Substitutions in a nanobody modelled against a YunC family protein

The target is a YunC family protein from Methanogenium, possibly a single domain of it: MTDEKITIGGEEFVCSIIPAGPVNIVFAANDSGLVGCGAIDVTALAGFGYAAARIRPPDGHTSVATADDLMRGIIKEANPIAEEKGVRVGMTGEEALALLG

The starting nanobody, numbered sequentially along its chain, is: QVQLQESGGGLVQPGGSLRLSCAASGSTSNIAYFGWYRQDPGKGRELVALITTSGNTAYAGSVKGRFTISRDNAKNTVYLEMSSLKPEDTAVYYCNANNEESRDDYPKFWGQGTQVTVSS

The two are predicted to dock like this:
Amino acid sequence: MTDEKITIGGEEFVCSIIPAGPVNIVFAANDSGLVGCGAIDVTALAGFGYAAARIRPPDGHTSVATADDLMRGIIKEANPIAEEKGVRVGMTGEEALALLG
Amino acid sequence: QVQLQESGGGLVQPGGSLRLSCAASGSTSNIAYFGWYRQDPGKGRELVALITTSGNTAYAGSVKGRFTISRDNAKNTVYLEMSSLKPEDTAVYYCNANNEESRDDYPKFWGQGTQVTVSS
Repeated sequence: MTDEKITIGGEEFVCSIIPAGPVNIVFAANDSGLVGCGAIDVTALAGFGYAAARIRPPDGHTSVATADDLMRGIIKEANPIAEEKGVRVGMTGEEALALLG
Repeated sequence: QVQLQESGGGLVQPGGSLRLSCAASGSTSNIAYFGWYRQDPGKGRELVALITTSGNTAYAGSVKGRFTISRDNAKNTVYLEMSSLKPEDTAVYYCNANNEESRDDYPKFWGQGTQVTVSS
């Protein structure tokens, strides 16, 4: 398990990379919101008032393994709170994080 | 199909201002958001600012407080107002437009780029 700080849009996020058997669970989060791999239940997080979106891996990758994969990944689902902040399906993780910060 | 036409680049002294414009034409009804990116030679494109059709905006940390993205819905035109320009802002600036139904690519439509040069 590793945590690394990333800065998007002048805001800091903590990117956590958690080994889970053959894959990593990867997400970047701050107080305002979260972008994570496909394992993140963004609908459940909306029940807590927390903006969340999940990505599919960037082209040529089979999973999200790193912070770079997360930032280059493509949003496939955003909860209503993230959508209110402007997050849309089709954005990169980086674009979505910039809107959440 | 969307076509983007950029304008407004040029040479400016440090501390100066420029306004970039990006006019969108074609099948513009499905655009979900516009962005401005910039690129130094030999590097990848860096996000500068984006604006959604609902009016949400985001900025790179290096330009917050100095640059403003805006959109004229009636003209399908996106602007980047740049102030307090620094030599490190020198780059080719690209506009893009992103179709909400395009799930295959990030970002989908690009302009040709406009050069901004900040030097004394």

All structures and effects on binding described here are computed estimates, and none has been measured.

(1) With Y33R, Y59F, R103L and D104E, predicted binding is sharply down from the starting design. The binder's Tyr33, in CDR1, lies against target Met91 and Glu95 and donates a hydrogen bond to the latter. Tyr59 only brushes target Gly9, and CDR3 residues 103 and 104 make no lasting contact. Arginine may be a poor cover for the nonpolar Met91, but the variant cannot be placed reliably on the target, so its contacts offer no explanation.

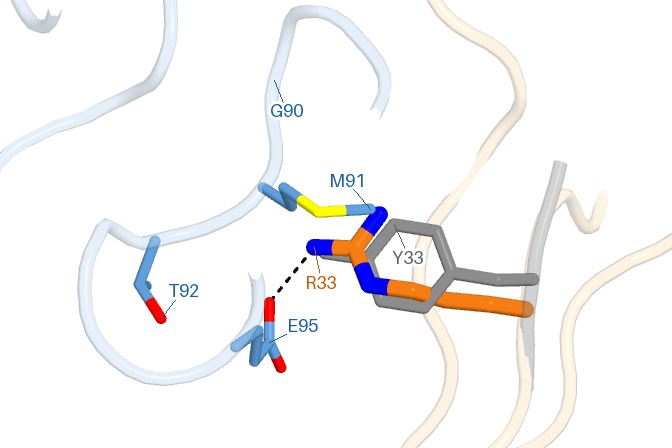
Y33R near target Met91 and Glu95, with the old side chain in gray, the new one in orange and target residues in blue. Here and below, any dashes link polar atoms that lie close in one sampled model; the text counts only contacts that most of the models share.

(2) Y33F, N56H and R103D are predicted to leave binding essentially unchanged. The binder's Phe33 still rests on target Met91 and Glu95, which suggests that the tyrosine hydroxyl is dispensable. In CDR2, His56 reproduces the asparagine's hydrogen bond to the backbone of target Glu84 and its packing on Lys85 and Gly86. Position 103 stays clear of the target with either charge. The starting design remains the current lead.

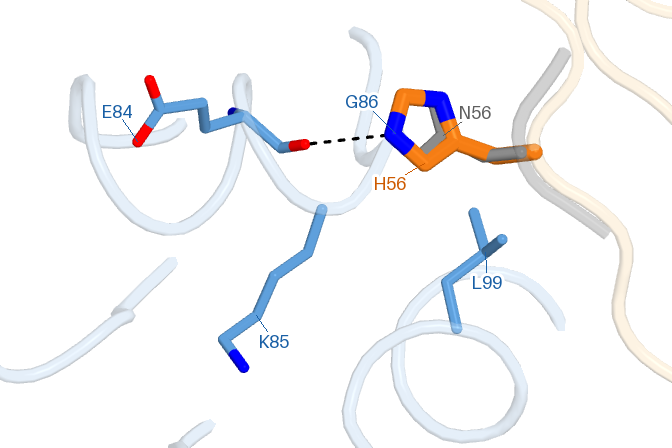
N56H beside target Glu84, Lys85 and Gly86.

(3) Y33M, N56K, R103E and K108R likely disfavor complex formation in the model. Met33 preserves the packing on target Met91 and Glu95, Arg108 in CDR3 gains a salt bridge to Glu95, Thr52 reaches target Leu99, and Glu103 stays uninvolved. However, Lys56 merely skims the patch that asparagine held, and the binder's Ser54 loses its hydrogen bond to target Arg88. In this combination, the loosening of CDR2 may outweigh the new ion pair.

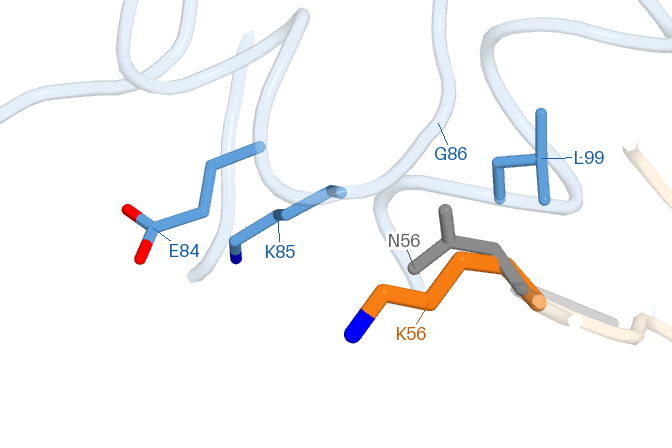
N56K with target Glu84, Lys85, Gly86 and Leu99.

(4) Introducing Y33M, T52V, N98L and K108R brings a predicted improvement in binding. Met33 again lies on target Met91 and Glu95, and Arg108 again pairs with Glu95. Val52 in CDR2, with a methyl in place of threonine's hydroxyl, extends its contact from target Gly86 to Leu99. Leu98 in CDR3 settles on target Gly90 and Met91, which asparagine did not engage. The binder's Asn56 trades its packing for a hydrogen bond to the backbone of target Lys85, while Ser54 releases Arg88. Better nonpolar coverage and the salt bridge plausibly share the credit, and all four substitutions enter the current lead.

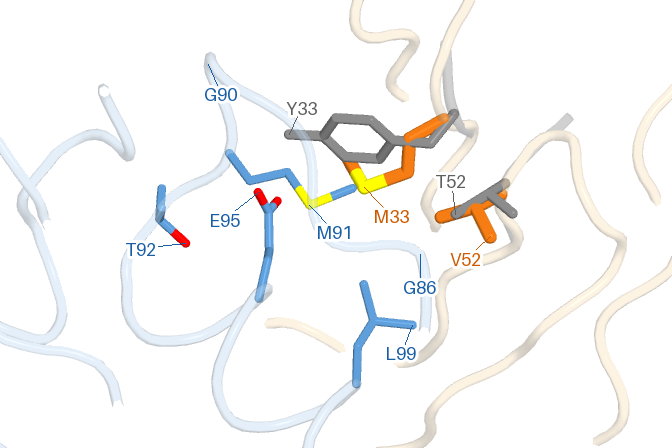
Y33M and T52V among target Gly86, Met91, Glu95 and Leu99.

(5) For M33E, R103Q, Y106D and R108L, predicted binding is far down, and no dependable arrangement of the complex emerges. In the current lead, Met33 and Arg108 both meet target Glu95, and Tyr106 in CDR3 covers target Val89 and Gly90. Placing an acid beside Glu95 while removing its positive partner would be expected to cause repulsion, and aspartate is an unlikely substitute for the ring. Position 103 has no contact to lose.

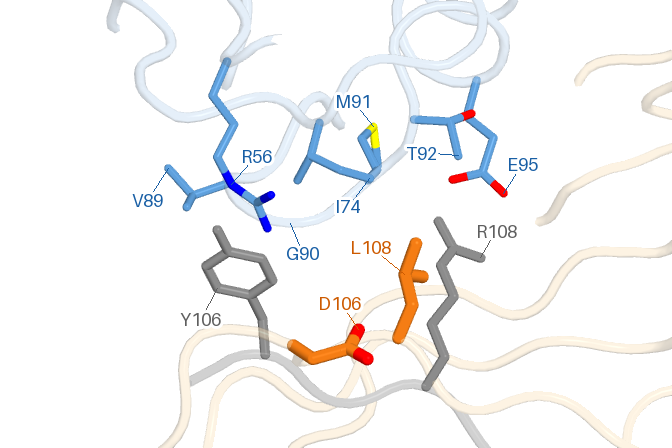
R108L and Y106D near target Val89, Gly90, Met91 and Glu95.

(6) L50W, V52K, L98F and Y106N are predicted to weaken binding greatly. All four replace packing residues, including Leu50 in CDR2, which sits on target Glu95 and Leu99. Larger rings at binder positions 50 and 98 may crowd the surface, Lys52 could bring a charge against Leu99, and Asn106 offers little to target Val89. These remain conjectures, since the model finds no convincing placement for the variant.

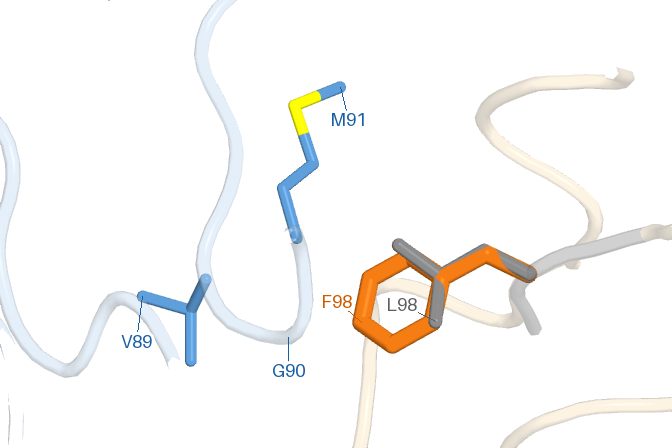
L98F near target Val89, Gly90 and Met91, with the variant superposed on the earlier design's pose.

(7) R108N likely disfavors formation of the modelled complex. The binder's arginine forms a salt bridge with target Glu95, whereas the shorter, neutral asparagine only grazes target Gly90. Because nothing else is substituted, this is good evidence that Arg108 contributes, presumably through its reach and positive charge.

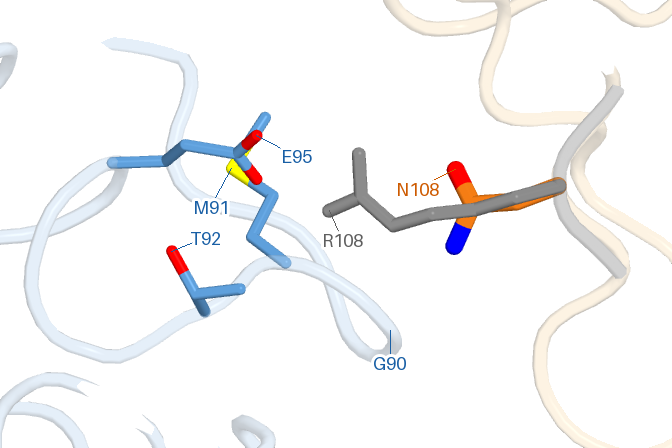
R108N with target Gly90, Met91, Thr92 and Glu95.

(8) Introducing L98E gives a decline in predicted binding. The binder's Glu98 keeps leucine's contact with target Gly90 but loses Met91. The disturbance spreads: Met33 also leaves Met91, Val52 leaves target Leu99, and Asn56 exchanges its hydrogen bond to target Lys85 for packing on Lys85 and Gly86. A carboxylate appears ill suited to this nonpolar patch, where leucine may help seat the neighboring loops.

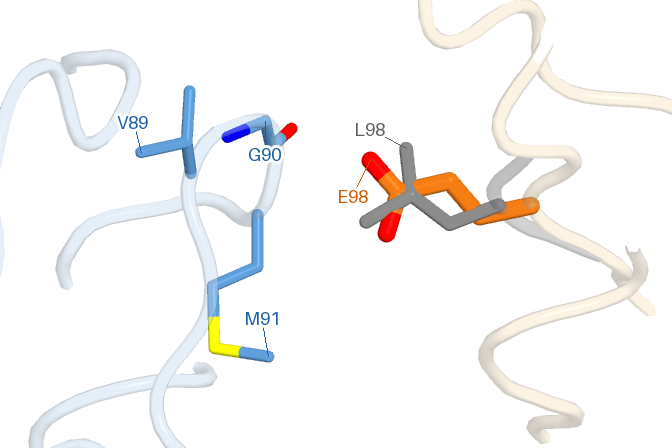
L98E beside target Val89, Gly90 and Met91.

(9) With A32V, A58V, Y106F and R108K, predicted binding falls steeply. Yet Val32 in CDR1 still touches target Arg88, Val58 in CDR2 still meets target Ala98 and Leu99, and Lys108 retains the salt bridge to Glu95. Phe106 keeps target Val89 but not Gly90, framework Leu47 parts from Glu95, and Asn56 loses its bond to the target backbone. A branched residue may fit poorly in the space of the binder's Ala58, but these modest changes do not account for so large a fall.

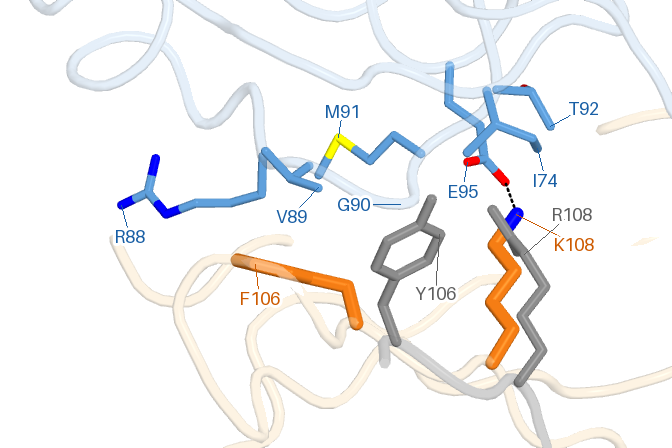
R108K and Y106F near target Val89, Gly90 and Glu95.

(10) L50Y, Y59F and L98V are predicted to weaken binding severely, leaving the binder without a reliable position. Tyrosine may be too bulky where Leu50 meets target Glu95 and Leu99, and valine may be too short to span target Gly90 and Met91 as Leu98 does. The binder's Tyr59 has only a marginal contact with target Gly9. The separate effects cannot be resolved.

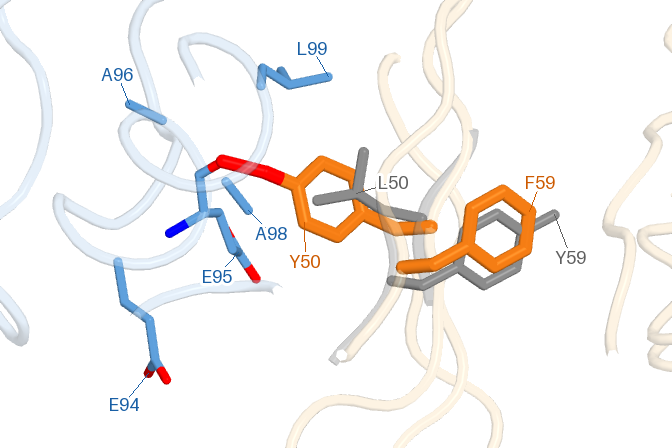
L50Y and Y59F with target Glu95, Ala98 and Leu99.

(11) L50F, V52L and L98A likely disfavor complex formation by a wide margin in the model. Phe50 adds target Ala98 to its contacts, Leu52 keeps Gly86 and Leu99, and Tyr106 gains target Arg88. However, the binder's Ala98 no longer reaches the target, and Met33, Leu47 and Ala58 lose target Met91, Glu95 and Leu99, respectively. Extra bulk in CDR2 and a gap at position 98 may together unseat the interface. Every aromatic residue tried at position 50 has accompanied a large predicted loss, though never as a lone substitution.

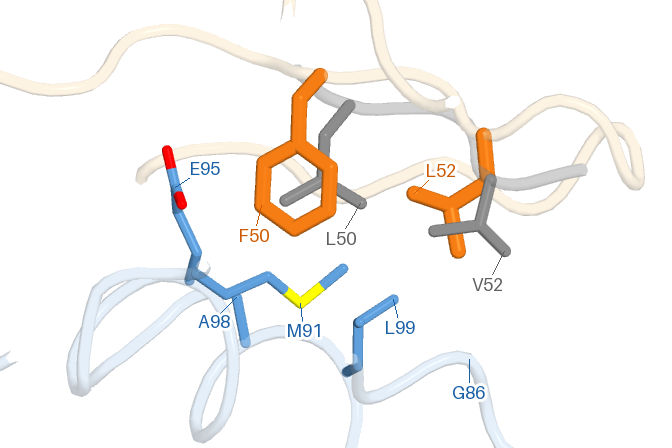
V52L and L50F against target Gly86, Glu95, Ala98 and Leu99.

(12) Introducing V52P, L98H and Y106A produces a predicted decline in binding. Pro52 retains target Gly86 and Leu99. His98 keeps Gly90 and hydrogen-bonds to the backbone of target Val89 but gives up Met91, while Ala106 makes none of the tyrosine's contacts and Leu47 slips off target Glu95. The binder's Asn56 gains packing on target Lys85 and a bond to the Leu99 backbone, and the backbone of its Asp104 bonds to target Arg56. These additions apparently fail to repay the lost nonpolar packing.

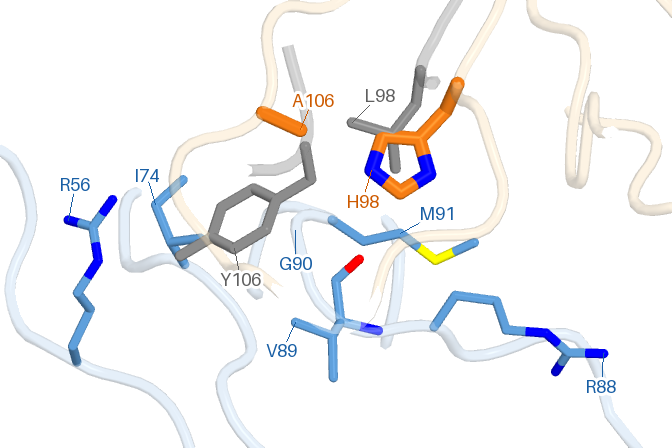
L98H and Y106A near target Val89, Gly90 and Met91.

(13) For R103G, predicted binding is about flat, and the current lead is retained. Neither arginine nor glycine at this CDR3 position engages the target consistently, which probably explains why the whole side chain can be removed with so little consequence.

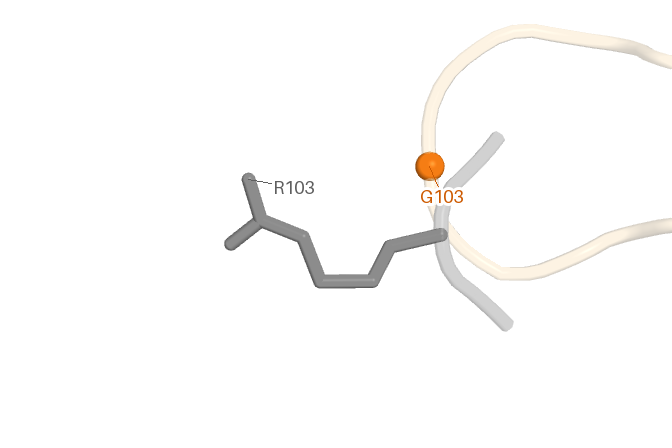
R103G, with no target residue close enough to be drawn.

(14) A32L is predicted to strengthen binding and joins the current lead. The binder's Ala32 packs on target Arg88, whereas leucine touches Arg88 and Val89 only lightly, and Asn56 recovers its packing on target Lys85 and Gly86. The larger side chain may subtly adjust how the loops sit. The gain belongs to this substitution, but the contacts do not clearly explain it.

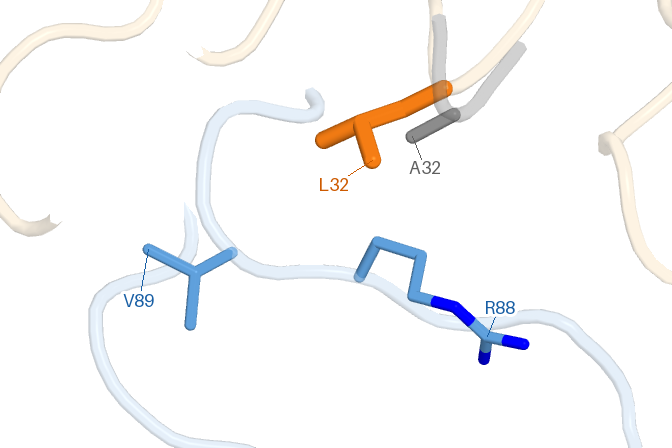
A32L beside target Arg88 and Val89.

(15) Y106F likely leaves formation of the modelled complex unaffected, and tyrosine is kept. The binder's phenylalanine covers target Val89 and Gly90 just as tyrosine does, so the ring seems to matter more than the hydroxyl. This also argues against Y106F alone having caused the fall in variant 9.

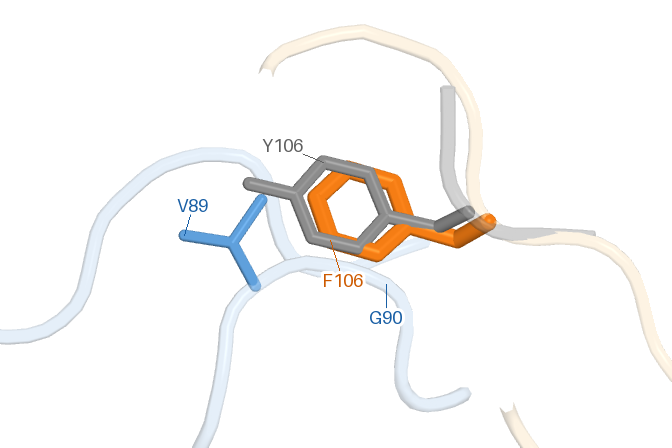
Y106F against target Val89 and Gly90.

(16) Introducing T53D, S54N and N56K, all in CDR2, yields an improvement in predicted binding. Asp53 forms a salt bridge with target Arg88 where threonine had no stable contact. Asn54 hydrogen-bonds to the backbone of target Glu84, replacing serine's faint contacts with Gly86 and Arg88. Lys56 gives up asparagine's hydrogen bond but packs on target Lys85 and Gly86, and Leu32 now rests firmly on Arg88. The new anchors at 53 and 54 may explain why lysine is accommodated better here than in variant 3. All three substitutions pass into the current lead, their individual shares unknown.

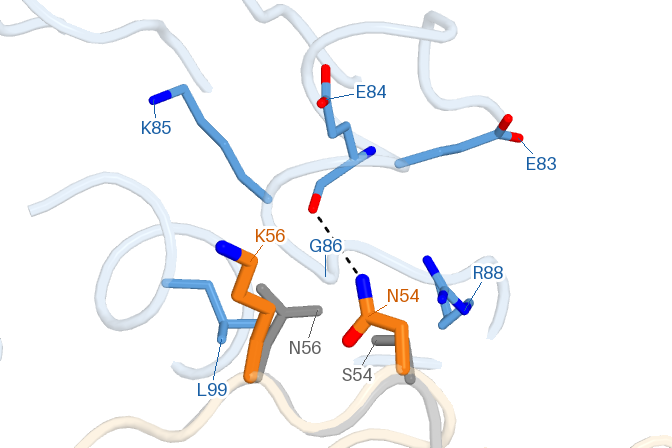
N56K and S54N near target Glu84, Lys85, Gly86 and Arg88.

(17) With L32V, D53H, N54Y and L98V, predicted binding is down. Val32 still packs on target Arg88, and Tyr54 joins it there at the expense of the bond to the Glu84 backbone. His53 loses the salt bridge, and Val98 reaches target Gly90 but not Met91. Packing around Arg88 seems insufficient to replace two polar anchors and the leucine's reach.

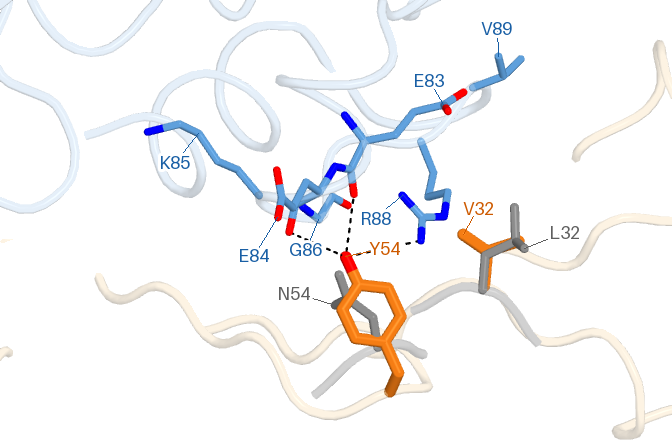
N54Y and L32V with target Glu84, Gly86, Arg88 and Val89.

(18) L32P, D53G and L98P are predicted to weaken binding drastically. None of the new residues holds the target, so Arg88 loses both its packing partner and its counter-charge, and Gly90 and Met91 lose the binder's Leu98. The prolines may also distort their loops. A new contact between framework Leu47 and target Glu94 evidently offers little compensation.

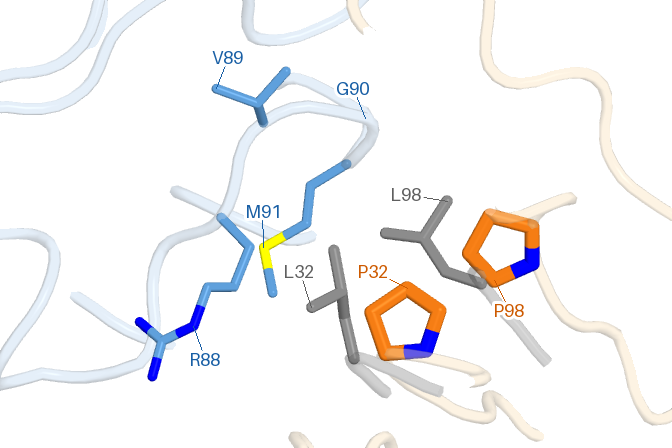
L32P and L98P near target Arg88, Val89, Gly90 and Met91.

The best design overall is variant 16, which carries A32L, Y33M, T52V, T53D, S54N, N56K, N98L and K108R. Its interface is modelled with confidence, and its predicted binding is far better than that of the starting design.

Its sequence is: QVQLQESGGGLVQPGGSLRLSCAASGSTSNILMFGWYRQDPGKGRELVALIVDNGKTAYAGSVKGRFTISRDNAKNTVYLEMSSLKPEDTAVYYCNALNEESRDDYPRFWGQGTQVTVSS

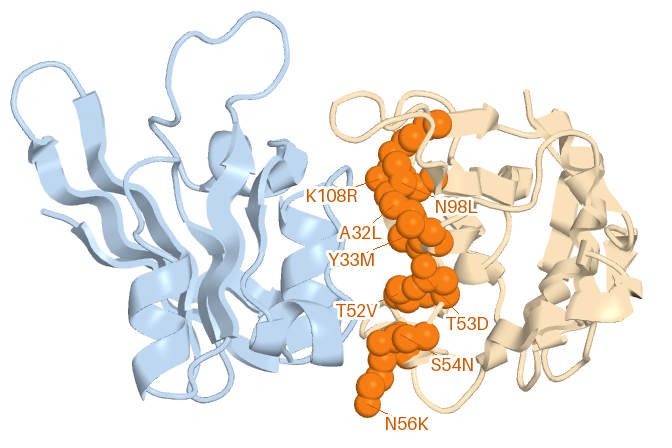
The whole final complex, with the target in pale blue, the binder in pale orange and the side chains that differ from the start as orange spheres.

Against this target, the predictions favor medium-sized nonpolar side chains over Met91 and the helix bearing Glu95, Ala98 and Leu99. The binder supplies these through Met33, Leu50, Val52 and Leu98, with a small Ala58 alongside. Leucine is also preferred to alanine at position 32, beside target Arg88, and an aromatic ring at 106, either tyrosine or phenylalanine, suits target Val89 and Gly90.

Around this packing, the predictions favor complementary polar groups. Target Glu95 takes a salt bridge from Arg108, which also bonds to the Gly90 backbone, and a hydrogen bond from framework Tyr37. Target Arg88 pairs with Asp53. Exposed target backbone is met by Asn54 at Glu84 and framework Lys64 at Gly9, while Lys56 lies along Lys85 and Gly86. Binder position 103 appears free to vary.

Lone substitutions argue most directly against an acid at binder position 98 and a short neutral residue at 108. With less certainty, because the evidence comes from combinations, the predictions also discourage charge at 33, aromatic bulk at 50, shortening of 98 or 106, loss of the acid at 53, and proline at 32 or 98.